Side-chain changes in a minibinder against a tautomerase cis-CaaD-like domain-containing protein

Target, from leotiomyceta (possibly one domain of the full protein): MPLYVVRHKSPISSPQRDALAAAITKIHSTLFTTPSFFVSVQFEDISSTPYYVGGKPHNVNAINAHVRAGPSRPRSSYDQLCRELRSAWETIFTADDTRLDLIFVMGAIVAGDKKGFHLPEAGQDKAWMMENFHEFAKRAEGGDEQMRDLVRELRERGLLNDDDDEAARKNKVGGFGHSV

Starting minibinder, 93 residues: SKKKKEVDKIFNEAEKELQEVIKNYKNATLEQLLSFREKFRELSRLDKALSKVVGDLAAYFAIIVYAPELGEEIVEKMKKGLKELKEKVKKVN

A model of the two together, with the target as the first chain:
């Protein structure tokens, strides 16, 4: 369950903010096989915050990525994360004065809780999703929109075992047929 | 004017690409987004009054590429943005 804090000196429009949040979510969830609903993205306008680089006033656009770390995630995965985040930024922000100055990846998340689910260790997300799918499906049938989105995502990404994949198909379109 | 003619040319190309994405948003690609972004940079450079609407359209396209599951809602915003861009292009010069 990561938290991305986008700290920015430059103005960001609502569509640009939505686009960057979508990009960060897709990049992280794909790279680390993480469910999208684990990914949080926060925006902080620091245009009026004193900021120094090299001992001189110099404000920045930055992404701070708070992530899990563990033996399953080599340094090369985090370097790839930085490359993809920068590419997404440069795709979304076209003005010359909106360059991304820095990215920090901080692997200090030891534990977490999302909607009452305990966060798995880094690299255990797929097994965790399979273990909890029944509860996801139950909450989705009970009207939880985030859980409906999660169940759809897990099916579309091929992250379910055969039994759970069949149950997800039966609950498609029309909203009936509770086969879990 | 030369500016108006160049803006119209780039807009017509960008509109065709946008309409293709609108029709088939679930299959939109990063390559299409990058091509589209370059046309938007040119439009913004040629006429500063276009900058906000083209920036928003590029952002909507990026949402579709990175989160196609949001596409139905985003496509409606793209259609509105495209209509707004078309109206602003008529007023160039």

The site spanned two mostly helical stretches of the target, Ser13 to Ile27 and Ser87 to Asp96. Broadly, binder helix 3 faced the first and helix 2 the second. All structures and binding effects here were computed, so experiments might tell a different story. Each mutant was compared with the parent sequence, meaning the best design up to that point, and every change was in the binder.

1. Ile63Pro replaced a helix 3 residue that rested on target Asp18 and Ala19. Built from the starting sequence, this mutant was predicted to be the weaker binder by far. It could not be placed reliably on the target. Proline lacks a backbone NH and tends to distort helices, so it probably disturbed helix 3 as well as removing the isoleucine's packing.

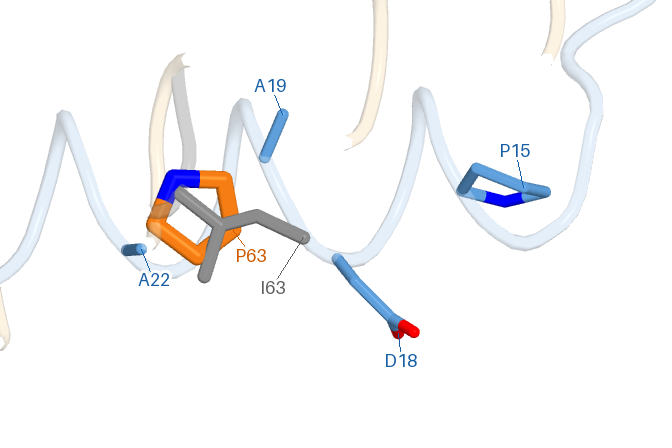
Ile63Pro laid onto the parent pose near target Pro15, Asp18, Ala19 and Ala22, with the old side chain gray, the new one orange and target residues blue. Throughout, dashed lines are the polar contacts of just the one model drawn; the text counts only contacts that most of the models share.

2. Ala59Asn changed a helix 3 alanine that sat against target Pro15 and Gln16. The mutant was expected to bind more weakly than the parent sequence. Asn59 kept both contacts and reached target Ala19, but binder Asp56 lost its hydrogen bond to target Ser13, and binder Arg41 came off target Thr94. The larger, polar side chain may have nudged the binder out of position.

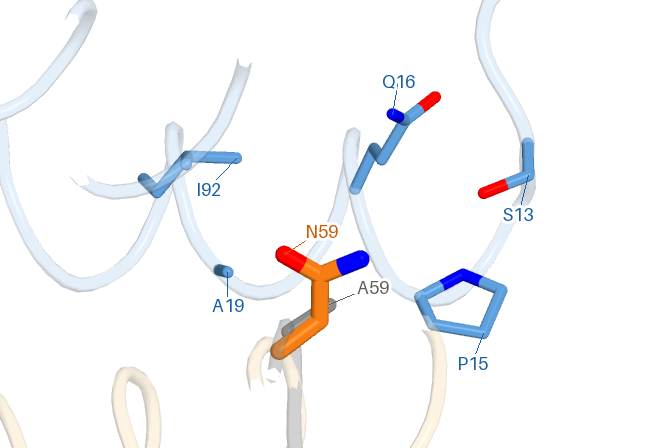
Ala59Asn with target Ser13, Pro15, Gln16, Ala19 and Ile92.

3. Arg37Ser/Ala67Met altered helix 2 and the loop after helix 3. Arg37 had hydrogen-bonded to the backbone of target Glu90 and lain against Thr91 and Thr94, while Ala67 only grazed target Ala22. This one was a keeper, predicted to bind better, and it became the parent sequence. Ser37 sat on target Thr91 and hydrogen-bonded to its backbone, and Met67 covered target Ala22 and Thr25. Binder Leu34 also gained contact with target Thr91, and binder Tyr66 with target Ile27 and Ala88. A shorter residue at 37 and a longer one at 67 plausibly improved the fit, though neither could be credited alone.

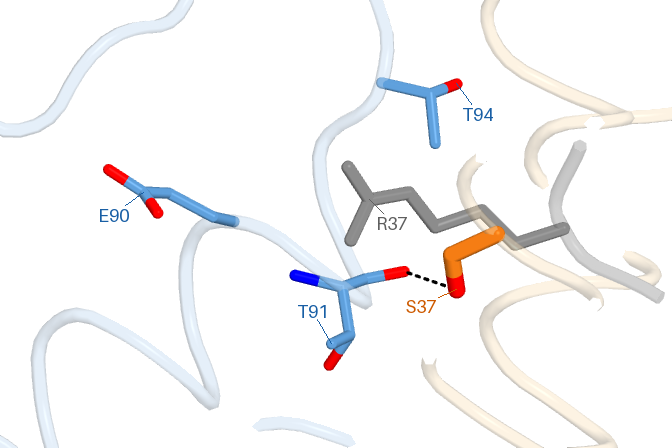
Arg37Ser with target Glu90, Thr91 and Thr94.

4. Arg41Gln/Gly55Tyr replaced a helix 2 arginine that hydrogen-bonded to the target's Glu90 backbone and leaned on Thr94, plus a helix 3 glycine that brushed target Gln16 and Ile92. In the model, the pair seemed to hurt binding. Gln41 kept the Thr94 contact without the hydrogen bond, and Tyr55 only skimmed target Gln16, Thr94 and Ala95. Binder Ser37 and Tyr66 lost their packing against target Thr91 and Ile27, respectively. The added ring may have shifted the binder, but the two effects were not separated.

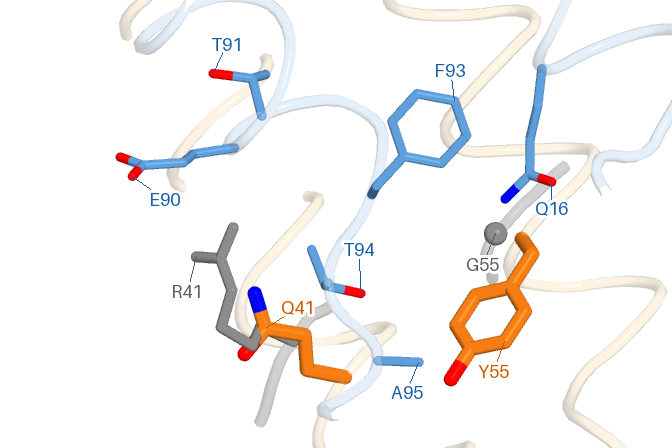
Arg41Gln/Gly55Tyr with target Gln16, Glu90, Thr91, Phe93, Thr94 and Ala95.

5. Arg41Gly/Ala58Gly removed the same arginine along with a helix 3 methyl group in marginal contact with target Thr91, Ile92 and Thr94. The computed verdict was essentially unchanged binding, and the parent sequence stayed. Gly41 hardly reached Thr94, and Gly58 had no lasting contact. Binder Phe40 settled onto target Thr94, while binder Tyr66 left target Ile27 and Ala88. The arginine's hydrogen bond therefore looked dispensable, or at least replaceable.

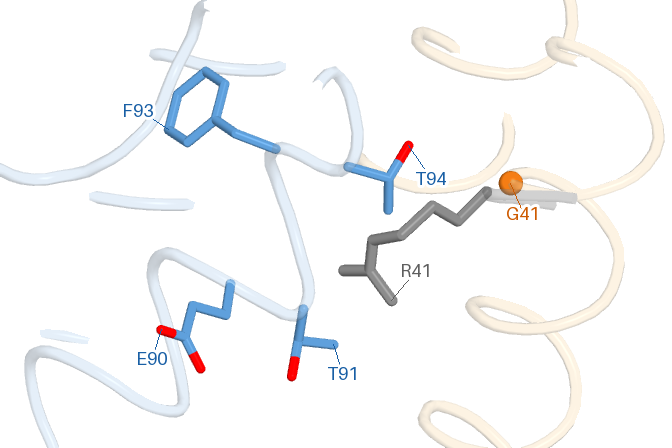
Arg41Gly with target Glu90, Thr91, Phe93 and Thr94.

6. Ala59Tyr/Ala62Phe put aromatic rings on helix 3, where Ala59 had met target Pro15 and Gln16 and Ala62 had met target Ile92. Honestly, the prediction looked like a big step backward. No dependable binding pose emerged. The alanines probably lay too close to the target to leave room for one or both rings.

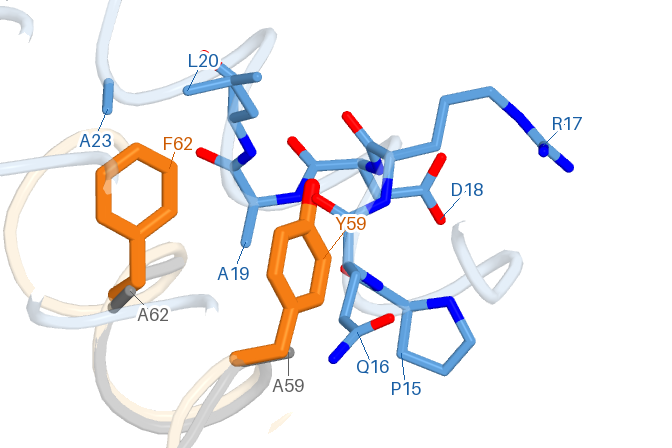
Ala59Tyr/Ala62Phe laid onto the parent pose, with target Pro15 through Leu20 and Ala23.

7. Ala59Phe changed only the alanine facing target Pro15 and Gln16. Next to the parent sequence, it was modelled as much the weaker binder. Again there was no trustworthy pose, so a ring at 59 was enough by itself. Together with the asparagine and tyrosine mutants, this suggested a size limit that applied to polar and nonpolar side chains alike.

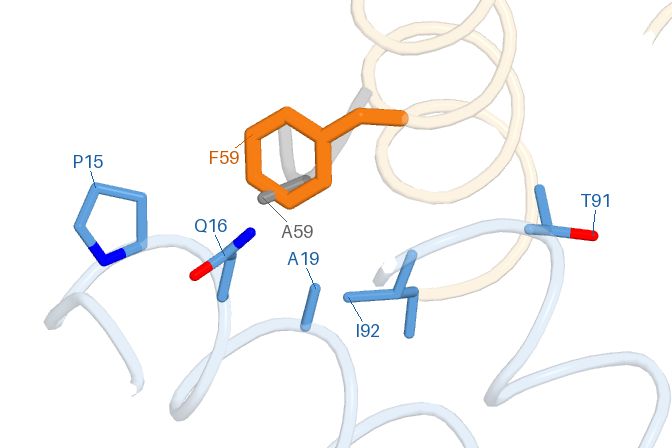
Ala59Phe with target Pro15, Gln16, Ala19, Thr91 and Ile92.

8. Leu34Lys swapped out a helix 2 leucine that lay against target Thr91. The mutant was expected to show stronger binding than the parent sequence, and it took over that role. Lys34 only brushed target Ser87 and Thr91, so the contacts did not explain the gain. Lysine may simply have suited a partly exposed position at the rim.

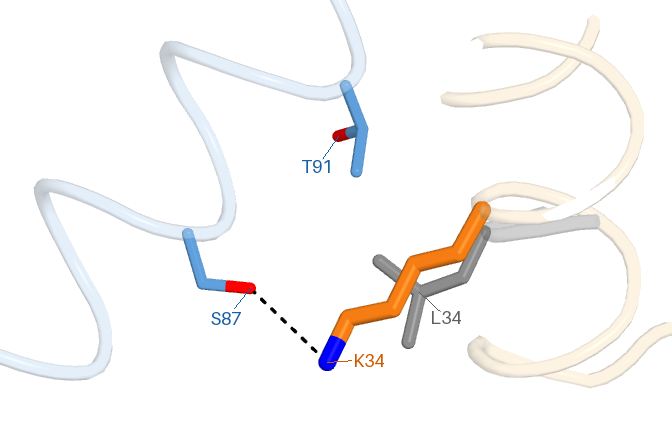
Leu34Lys with target Ser87 and Thr91.

9. Met67Phe replaced the loop methionine spanning target Ala22 and Thr25. It was one to drop, with worse predicted binding. Phe67 lost Thr25 and scarcely reached Ala22, and binder Glu69 ended up near target Glu156, another negative charge. A rigid ring probably followed this surface less well than flexible methionine.

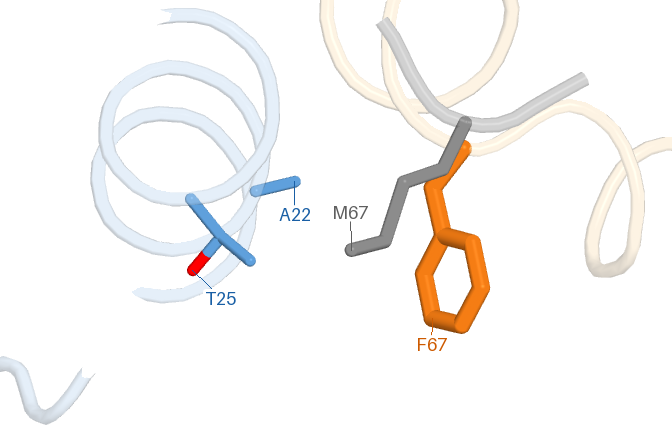
Met67Phe with target Ala22 and Thr25.

10. Tyr66His changed the helix 3 tyrosine that contacted target Ala22, Ala23, Lys26, Ile27 and Ala88. By the prediction, it seemed to hurt binding. His66 held on to Ala22, Ala23 and Lys26 but not Ile27 or Ala88, and binder Met67 slipped off target Thr25. The smaller, more polar ring likely covered this largely nonpolar patch less well.

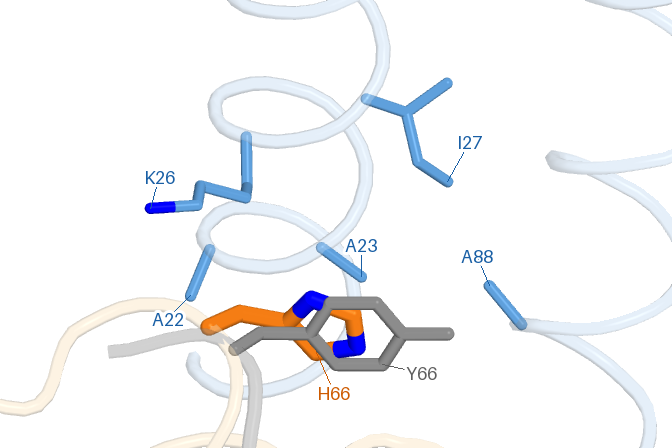
Tyr66His with target Ala22, Ala23, Lys26, Ile27 and Ala88.

11. Gly55Thr/Tyr66Glu replaced that same tyrosine and the glycine that grazed target Gln16 and Ile92. The modelled verdict was sharply reduced binding. The binder adopted a different pose, with Thr55 making no stable contact and Glu66 just reaching target Thr91. Trading an aromatic ring for a charge that is costly to bury was a plausible cause, although Thr55 could have contributed.

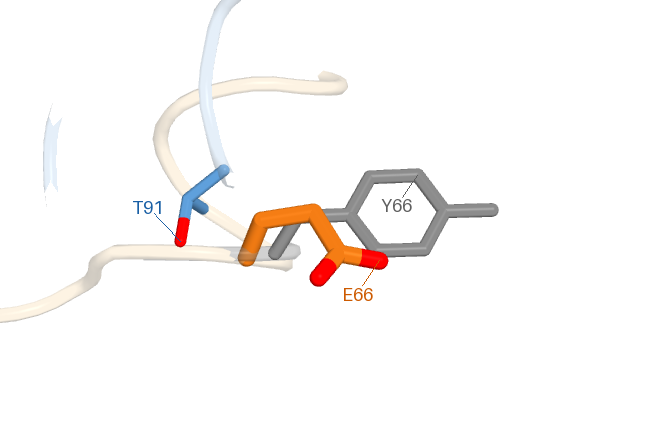
Tyr66Glu near target Thr91, with the parent binder laid onto the new pose.

12. Leu33Lys/Arg41Phe altered helix 2, where Leu33 had rested on target Thr91 and Arg41 had engaged the target's Glu90 backbone and Thr94. Frankly, this mutant looked like a large step backward in the model. Lys33 stayed on Thr91 and added a hydrogen bond to its backbone, while Phe41 lost the Glu90 bond and lay against target Thr94 and Asp96. Those contacts did not account for so large a loss. Partly burying the lysine's charge, or setting a ring beside the aspartate, might have been costly.

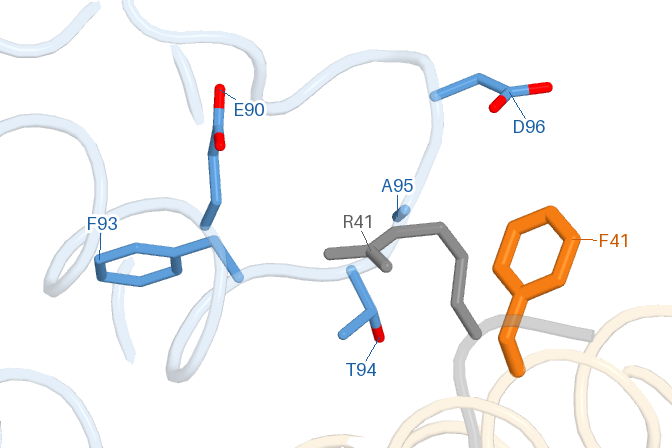
Arg41Phe with target Glu90 and Phe93 through Asp96.

13. Phe40Ala trimmed a helix 2 ring that had only skimmed target Thr94. Set against the parent sequence, it was predicted to be the stronger binder and was carried forward. Ala40 sat snugly on Thr94, and binder Arg45 formed a salt bridge with target Asp96. Removing bulk probably let this part of helix 2 approach the target loop.

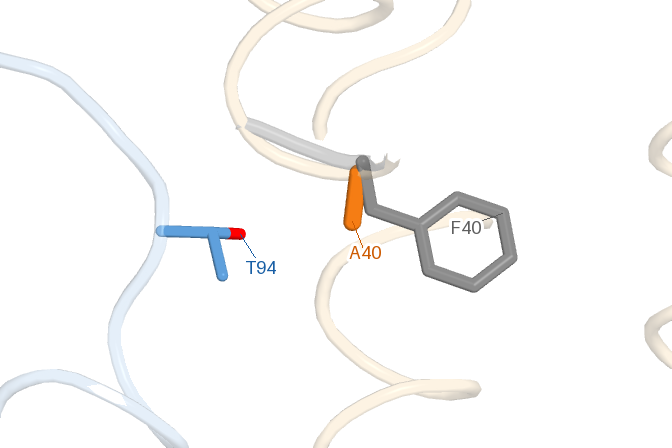
Phe40Ala with target Thr94.

14. Ser37Leu replaced the serine that touched target Thr91 and hydrogen-bonded to its backbone. The mutant was expected to bind far more weakly than the parent sequence. Leu37 still touched Thr91, but its side chain could not make the bond. Binder Ala40, Arg45 and Ala62 also lost target Thr94, Asp96 and Ile92, respectively, which suggested that leucine propped the surfaces apart.

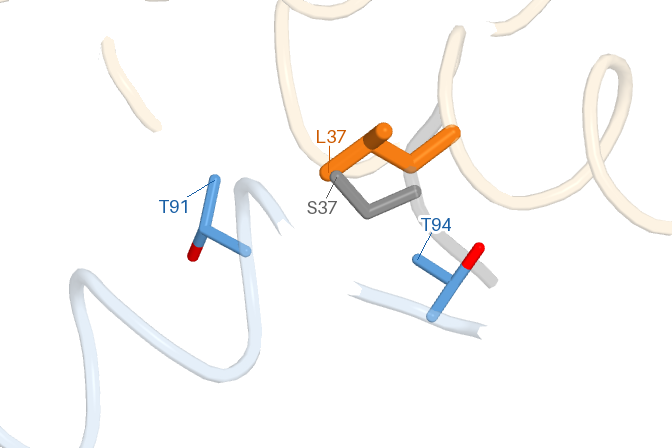
Ser37Leu with target Thr91 and Thr94.

15. Ile10Leu changed a helix 1 residue with no persistent target contact. The prediction was no real gain or loss, so it was not adopted. Leu10 likewise stayed clear of the target. The salt bridge from binder Arg45 to target Asp96 disappeared, hinting that it mattered little.

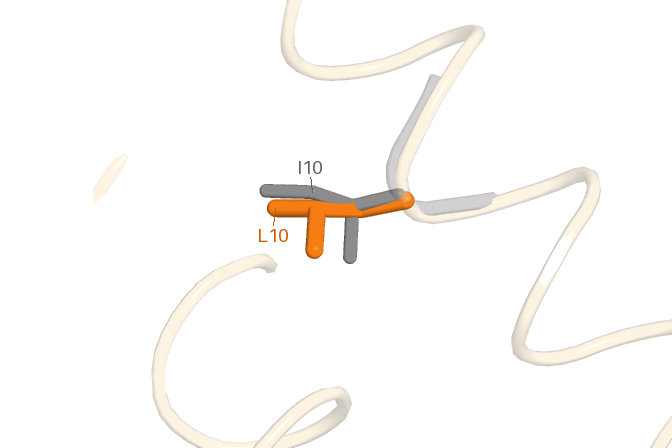
Ile10Leu, with no target residue near enough to draw.

16. Arg41Ala shortened the arginine that by now hydrogen-bonded to the backbones of target Glu90 and Phe93 and leaned on Thr94. As modelled, it seemed binding-neutral, and Arg41 was retained. Ala41 kept only the Thr94 contact. The hydrogen bonds may have barely repaid the cost of ordering a long side chain and stripping away its water.

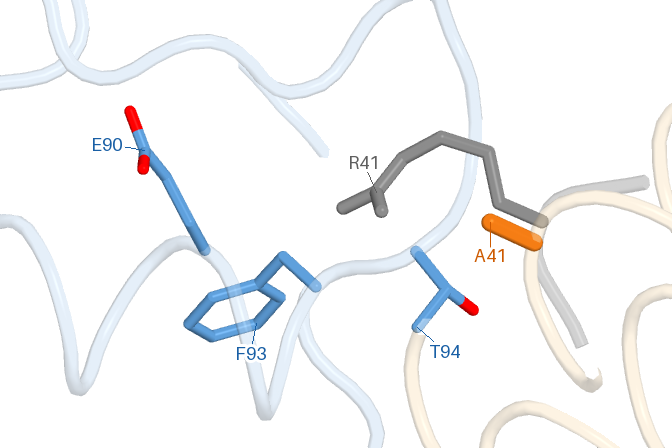
Arg41Ala with target Glu90, Phe93 and Thr94.

17. Arg45Ala/Glu69Met removed the helix 2 partner of target Asp96 and a helix 4 glutamate with no regular target contact. The computed verdict was about the same binding, and the parent sequence stood. Neither new residue held a contact with the target. Unless Met69 masked a loss, the salt bridge was worth little, which pointed to closer fit as the benefit of Phe40Ala.

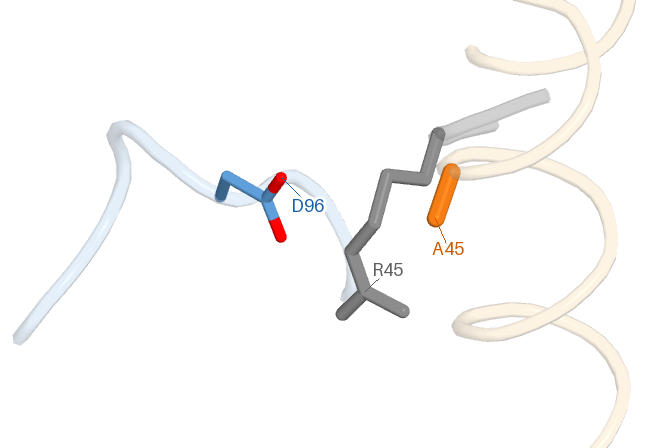
Arg45Ala with target Asp96.

The best design in the series carried Leu34Lys/Arg37Ser/Phe40Ala/Ala67Met. It was predicted to bind far better than the start, with a confidently modelled interface.

Its sequence: SKKKKEVDKIFNEAEKELQEVIKNYKNATLEQLKSFSEKARELSRLDKALSKVVGDLAAYFAIIVYMPELGEEIVEKMKKGLKELKEKVKKVN

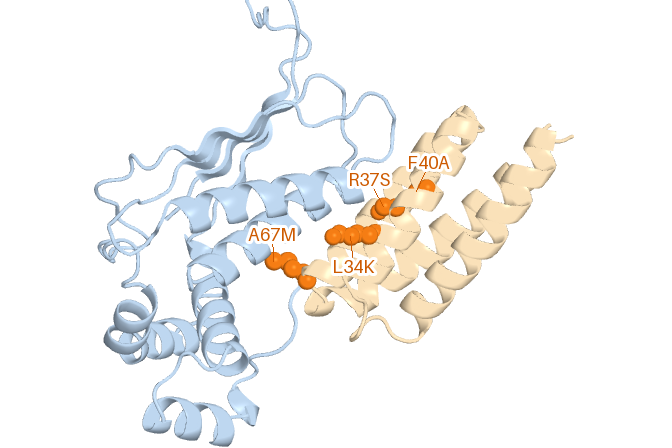
The final complex, with the target pale blue, the binder pale orange and side chains that differ from the start as orange spheres.

Overall, the predictions favored small residues where the binder came close to this target: Ser37 hydrogen-bonding to the backbone of target Thr91, Ala40 against target Thr94, and Ala59 against target Pro15 and Gln16. Ala62, on target Ile92, may belong in that group, but it was never changed alone. Along the target's Asp18 to Ile27 stretch they favored larger, mostly nonpolar side chains, namely Ile63, aromatic Tyr66 and flexible Met67. Lysine beat leucine at binder position 34, while Leu33 stayed on target Thr91. Binder Asp56 and Tyr60 contacted target Ser13 and Pro15 but were not varied, and the polar contacts of binder Arg41 and Arg45 appeared optional.

The predictions argued against proline at 63, enlarging 59, leucine at 37, phenylalanine at 40 or 67, and histidine or probably glutamate at 66. Matching side-chain size to the available room seemed to count for more than adding hydrogen bonds or salt bridges.